Client: The target is a thermonuclease family protein from Phyllobacteriaceae.

Target sequence: MLFRPVVTSSASFEAMGHTIFVAGTEPVGPDQSCDFAGVAWRCGERARLAFRYWLRGRAPLCQVFSPAERQPVAAACRLGKQDIGAWLVANGWAYARPGGGYEKAEAVARKAKMGVFGPPD

Starting minibinder: GLRKLSPEEKEYLRELINGPPEPTPKDKEFFKNLAREEFPELDPNDLELWEMFIRFFRDEAEDEDPSDAFIQKLAELFIKGLKEYRSR

In silico complex, binder last:
């Protein structure tokens, strides 16, 4: 249980001395600009803020090794029954890594124009 | 760990899952009493800690009527996590 997470990208955070990368995802680049209908917007910053607001006041449960093990680490994380990687990719706030298990979720998010795949909000 | 909770304490936690998002003075007093033996210096005005406590219960207890045993387990898990956090 990782108290008081500090989001460091759209798919990473720090908590309790751990640096966690959400397994199976690739963050939207922090300086990335997206285009929708010819209008540029700072989608990397927006994706990070989306993750920050969603994670605020919560303590992720992650599959991490003991504190004596190496950091940083890619870990599967959840909030209750909700998989964090699935939420990020389905909402268009992170990309699916090849072989990470979210490729179909990303394809759905692209078709539905979620997050970075659609208009700025 | 955490002591065995009373039936009244477990019912309070069960009702809290469906309560308002903001902590009330009664909720703060409940949390202070829940953690009294483990954290006697707990600040009842730590709003971030209250938010984490309430959201943890709501996130884990998706069912509308969690069992007494499950409520006890969730409270024990939170207190254990809080101990680990404060030891850093």
């Amino acid at each position: 249980m990782l108290f008081r997470p500090v989001v460091t990208s759209s798919a990473s955070f720090e908590a309790m001395g751990h640096t966690i990368f959400v397994a199976g995802t690739e963050p939207v680049g922090p300086d990335q600009s997206c285009d929708f209908a010819g209008v540029a917007w700072r989608c990397g910053e927006r994706a990070r803020l989306a993750f920050r607001y969603w994670l605020r006041g919560r303590a992720p449960l992650c599959q991490v090794f003991s504190p004596a093990e190496r950091q940083p680490v890619a870990a599967a994380c959840r909030l209750g029954k909700q998989d964090i990687g699935a939420w990020l990719v389905a909402n268009g706030w992170a990309y699916a890594r090849p072989g990470g298990g979210y490729e179909k979720a990303e394809a759905v998010a692209r078709k539905a124009k979620m997050g970075v795949f659609g208009p700025p909000d | 760990g955490l002591r065995k909770l009373s039936p009244e304490e477990k019912e309070y936690l069960r009702e809290l899952i469906n309560g308002p998002p903001e902590p009330t003075p009664k909720d703060k007093e409940f949390f202070k009493n829940l953690a009294r033996e483990e954290f006697p210096e707990l600040d009842p005005n730590d709003l971030e800690l209250w938010e984490m406590f309430i959201r943890f219960f709501r996130d884990e207890a998706e069912d509308e009527d969690p069992s007494d045993a499950f409520i006890q387990k969730l409270a024990e898990l939170f207190i254990k996590g809080l101990k680990e956090y404060r030891s850093r």

Consultant: None of these binders has been made or tested, so every structure and binding effect is a prediction.

Client: Could you say whether M52E in the binder is a favourable substitution for binding the target?

Consultant: No, it is predicted to be highly unfavourable. M52, on the binder's third helix, rests against the target's F3, R4 and G57, and the mutant has no reliable binding position. Glutamate probably pays heavily for burying its charge beside the F3 ring. The starting design stays as the parent sequence, on which the next mutant is built.

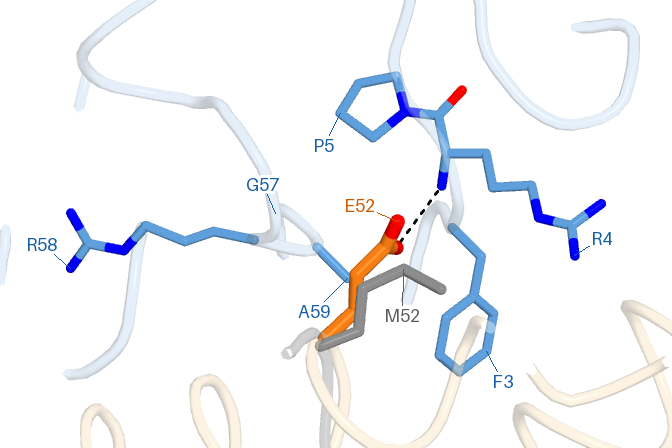
M52E near target F3, R4 and G57, with the old side chain gray, the new one orange and target residues blue. Dashes in these pictures mark polar contacts in a single prediction; a bond that most other predictions lack is treated as absent in the text.

Client: Could you check whether E84K gives the target a stronger partner than the parent sequence?

Consultant: No, a far weaker one is predicted. E84, on helix 4, only grazes the target's M16, yet with lysine the binder's placement becomes uncertain. So faint a contact does not explain the loss.

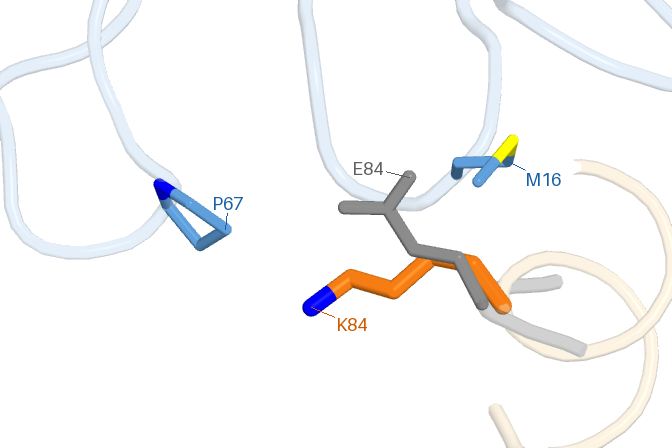
E84K laid onto the parent's pose, near target M16 and P67.

Client: Is binding to the target enhanced by D59E?

Consultant: No, predicted binding is greatly diminished. D59, on helix 3, forms a salt bridge with the target's R58 and leans on its L79. Glutamate keeps the charge, but no convincing complex emerges, which suggests that one extra carbon puts the acid out of position.

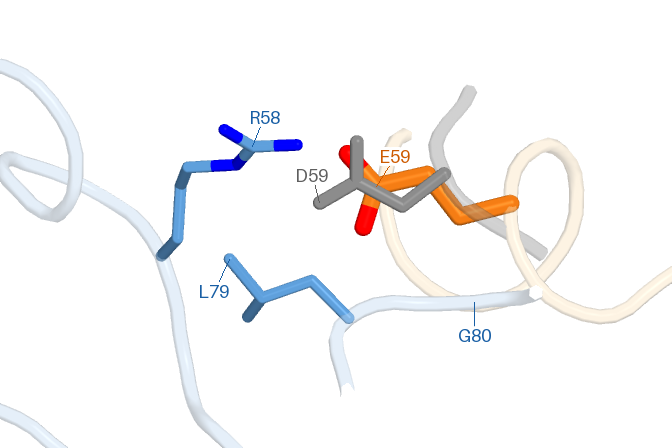
D59E with target R58, L79 and G80.

Client: Claim: the F56D mutant is a better binder than the parent sequence. Agree or disagree?

Consultant: Disagree; it is expected to bind much worse. F56, on helix 3, lies against the target's M1, and the mutant finds no clear seat. Aspartate is small and charged, so it likely cannot replace the nonpolar surface that the ring offers methionine.

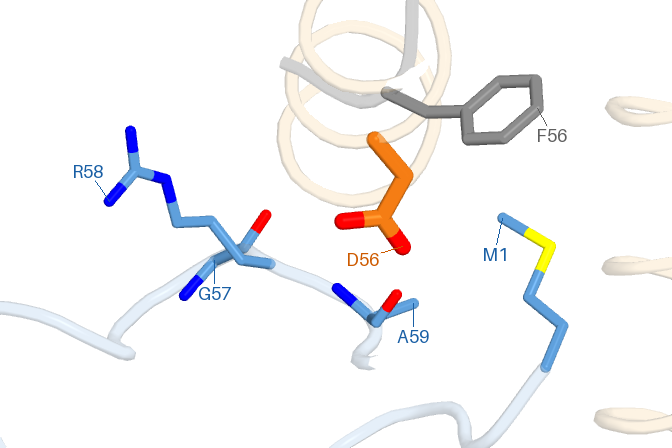
F56D laid onto the parent's pose, near target M1, G57, R58 and A59.

Client: Does E60T make this binder stickier to the target?

Consultant: No, much less sticky in the prediction. E60, on helix 3, pairs with the target's positively charged R78, and with threonine the docking is doubtful. A short, neutral side chain cannot form that salt bridge, which is the probable cause.

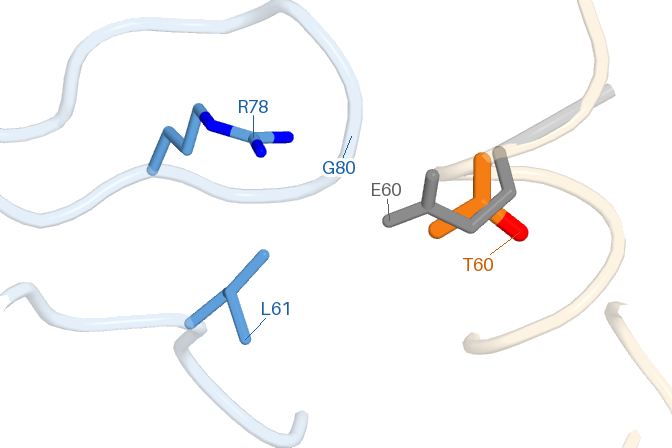
E60T with target L61, R78 and G80.

Client: Could you say whether D59M is favourable for binding?

Consultant: No, it is computed to be very unfavourable, with no dependable bound arrangement. Methionine might suit the target's nonpolar L79, but it gives up the salt bridge to R58. Together with D59E, this suggests that the position needs both a negative charge and a short reach.

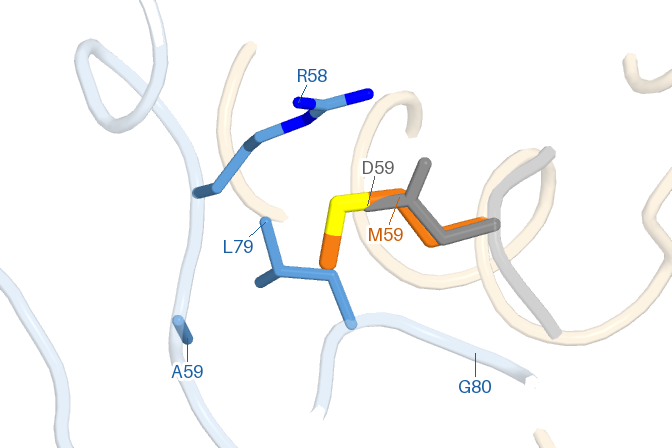
D59M laid onto the parent's pose, near target R58 and L79.

Client: Could you check whether N45D gives the target a stronger partner?

Consultant: No, a roughly equivalent one is predicted. Position 45 lies in a binder loop, where neither asparagine nor aspartate makes lasting contact with the target, so the added charge seems to matter little. The parent sequence keeps N45.

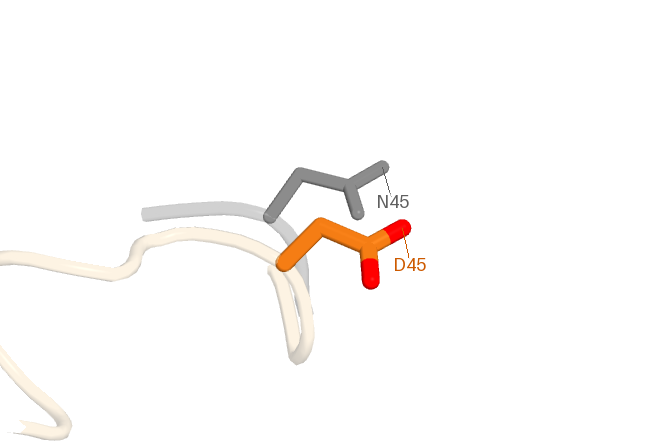
N45D, with no target residue close enough to be drawn.

Client: Is binding enhanced in the G81K mutant?

Consultant: No, modelled binding is sharply diminished. G81, on helix 4, just brushes the target's F3 and M16, and the mutant has no well-defined interface. Glycine may leave room for the helix to approach closely, whereas a long, charged lysine would crowd those nonpolar residues.

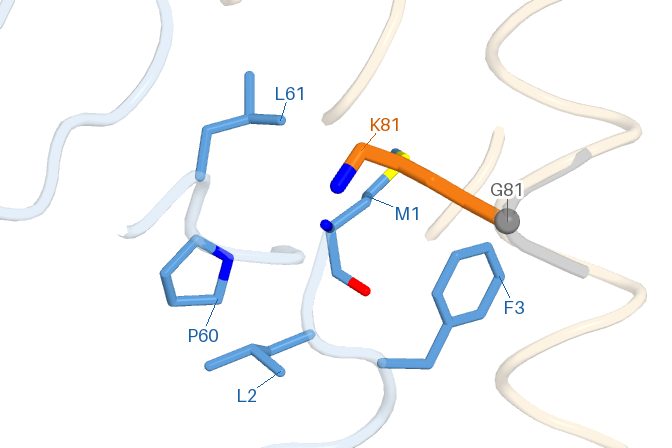
G81K laid onto the parent's pose, near target M1, F3 and L61.

Client: Claim: E60A binds better than the parent sequence. Agree or disagree?

Consultant: Disagree; it is predicted to bind far worse. Alanine removes the acid that pairs with the target's R78, and the complex again becomes uncertain. Because alanine suits helices well, the lost salt bridge explains both substitutions here more plausibly than a disturbed helix does.

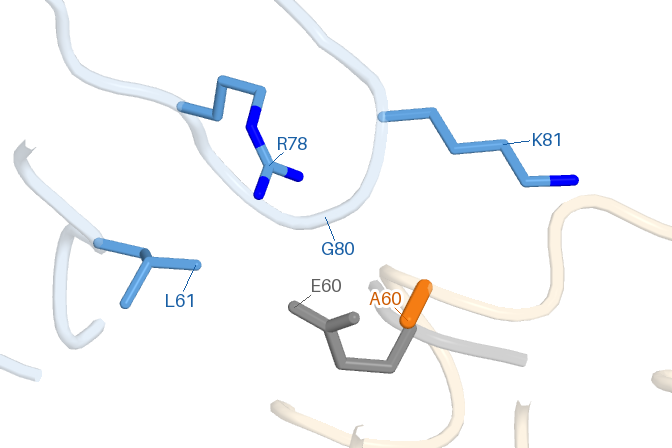
E60A with target L61, R78, G80 and K81.

Client: Does E48N make the binder stickier?

Consultant: No, it is expected to be far less sticky. E48, on helix 3, lies along the target's R4 and forms a salt bridge with it, while the mutant cannot be placed reliably. Asparagine is shorter and uncharged, so it probably sacrifices both the packing and the attraction.

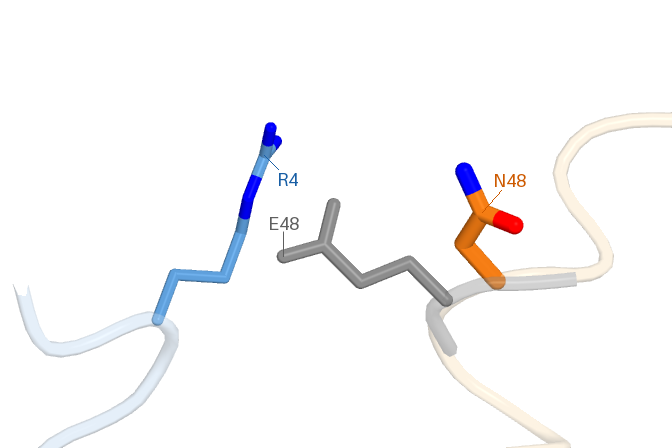
E48N laid onto the parent's pose, beside target R4.

Client: Could you say whether M52A is a favourable substitution?

Consultant: Yes, it is predicted to be favourable. Methionine touches the target's F3, R4 and G57. Alanine loses the R4 contact but still meets F3, and its backbone now forms a hydrogen bond with the backbone of G57. The smaller side chain may let helix 3 settle closer without placing a charge beside F3, as glutamate would. M52A joins the parent sequence.

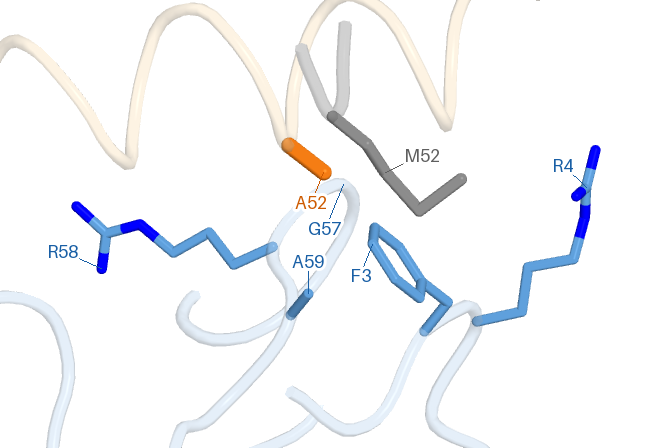
M52A with target F3, R4 and G57.

Client: Could you check whether R88Q gives the target a stronger partner than this new parent sequence?

Consultant: No, a much weaker one is predicted. R88, at the binder's C-terminus, rests on the target's M16 and hydrogen-bonds to its backbone. With glutamine, no trustworthy binding mode appears. Glutamine can also donate hydrogen bonds, but it may lack the reach to keep these contacts.

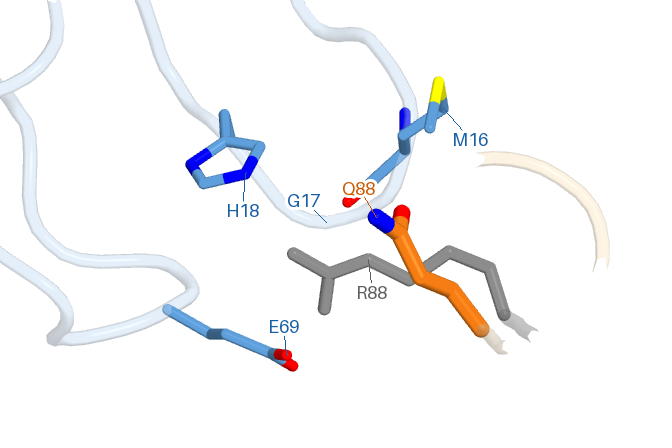
R88Q laid onto the parent's pose, near target M16, G17, H18 and E69.

Client: Is binding enhanced by F78M?

Consultant: No, computed binding is greatly diminished. F78, on helix 4, presses against the target's M1 and F3, and the mutant's position on the target is unresolved. Methionine is nonpolar too, so the broad, rigid shape of the ring appears to matter.

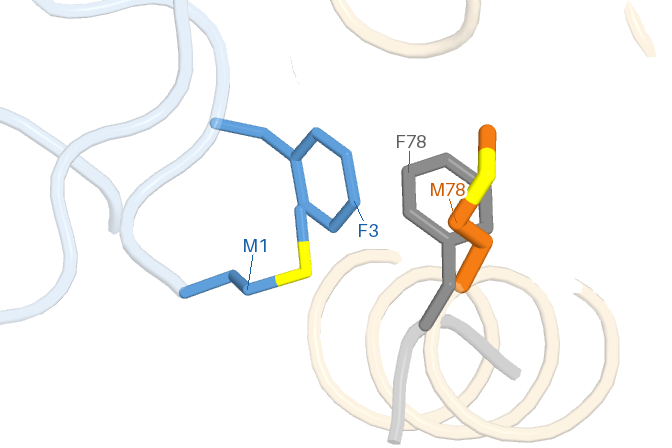
F78M with target M1 and F3.

Client: Claim: the F39Y mutant is a better binder than the parent sequence. Agree or disagree?

Consultant: Agree, it is predicted to bind far better. Position 39 sits in a binder loop, and neither ring makes sustained contact with the target. Elsewhere, the binder's L77 gains a contact with the target's L61. The added hydroxyl might shift how the binder's helices sit, but the contacts do not reveal how the gain arises. F39Y is carried forward alongside M52A.

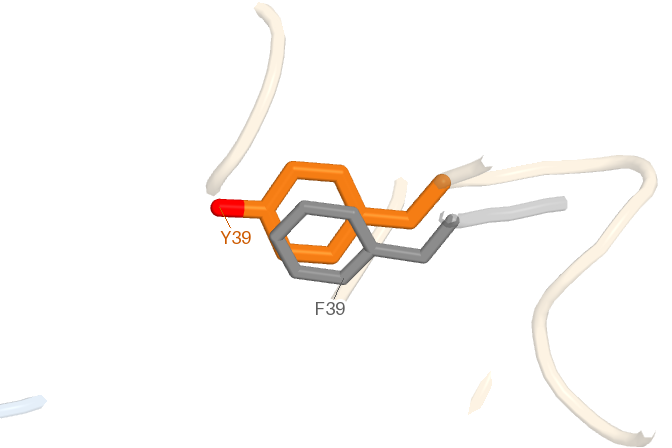
F39Y, with no target residue near enough to be drawn.

Client: Does L82V make this binder stickier?

Consultant: No, much less sticky as modelled. L82, on helix 4, is one of several side chains around the target's F3, and with valine the docking becomes unreliable. Valine is shorter and less suited to helices, and either property could loosen that pocket.

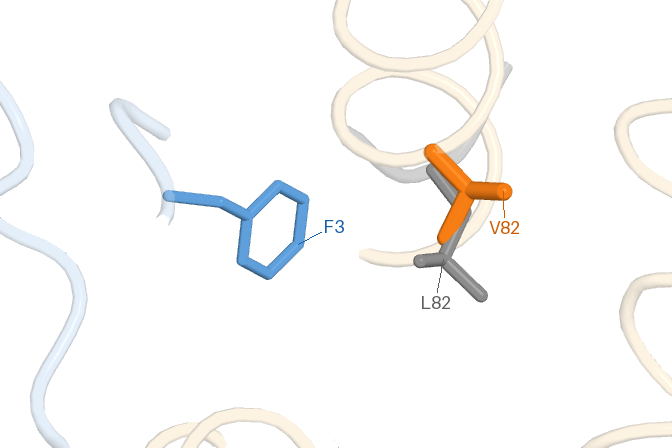
L82V beside target F3.

Client: Could you say whether F56V is favourable for binding?

Consultant: No, it is predicted to be strongly unfavourable. In the current parent sequence, F56 touches both M1 and L61 of the target, and the mutant yields no credible complex. Since aspartate and nonpolar valine both fare badly, the position probably needs the bulk of the ring.

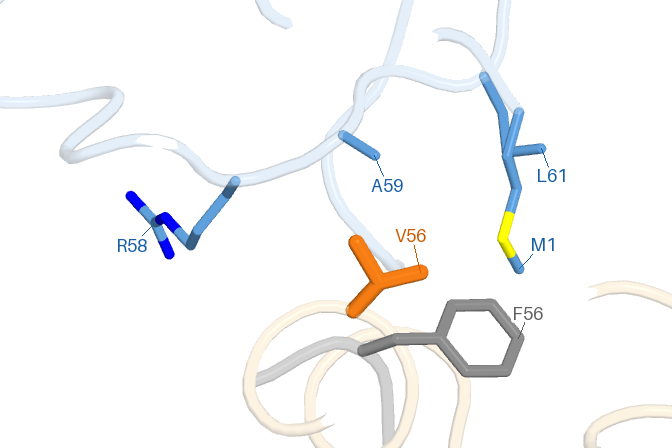
F56V with target M1, R58, A59 and L61.

Client: Which design comes out best overall?

Consultant: The one carrying M52A and F39Y. It is predicted to bind far better than the starting design, and its interface is modelled with confidence.

Final sequence: GLRKLSPEEKEYLRELINGPPEPTPKDKEFFKNLAREEYPELDPNDLELWEAFIRFFRDEAEDEDPSDAFIQKLAELFIKGLKEYRSR

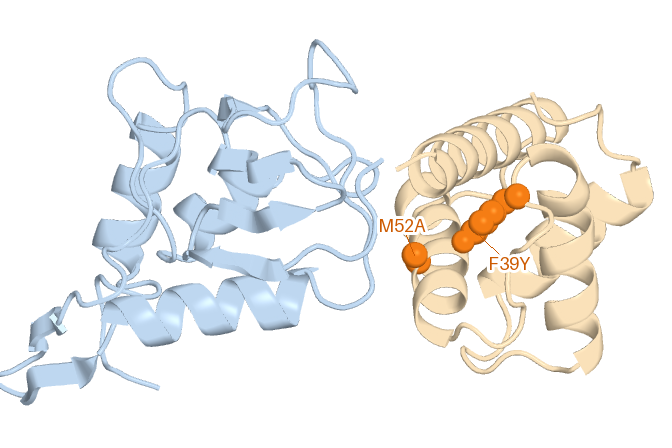
The whole final complex, with the target pale blue, the binder pale orange and the substituted side chains Y39 and A52 as orange spheres.

Client: What does this target want from a binder?

Consultant: The predictions favour two helices laid across the target's loops, with a nonpolar centre and acidic edges. The binder's L49, A52, F78, L82 and Y85 surround the target's F3, while its F56, L77 and F78 cover the target's M1 and L61. Phenylalanine is preferred at 56 and 78, leucine at 82, and small residues at 52 and 81, with A52 making a backbone hydrogen bond to the target's G57.

Around that centre, binder acids meet target arginines: D46 and E48 pair with R4, D59 with R58, and E60 with R78. The binder's Y85 and R88 rest against the target's M16. Away from the interface, tyrosine is favoured over phenylalanine at 39, apparently through an indirect effect.

The predictions argue against putting a charge at 52, 56 or 81, neutralizing 48, 59 or 60, or trading R88 for glutamine. Even the mild-looking D59E, F78M and L82V are costly, which suggests that this surface needs side chains of matching length and shape as well as matching chemistry.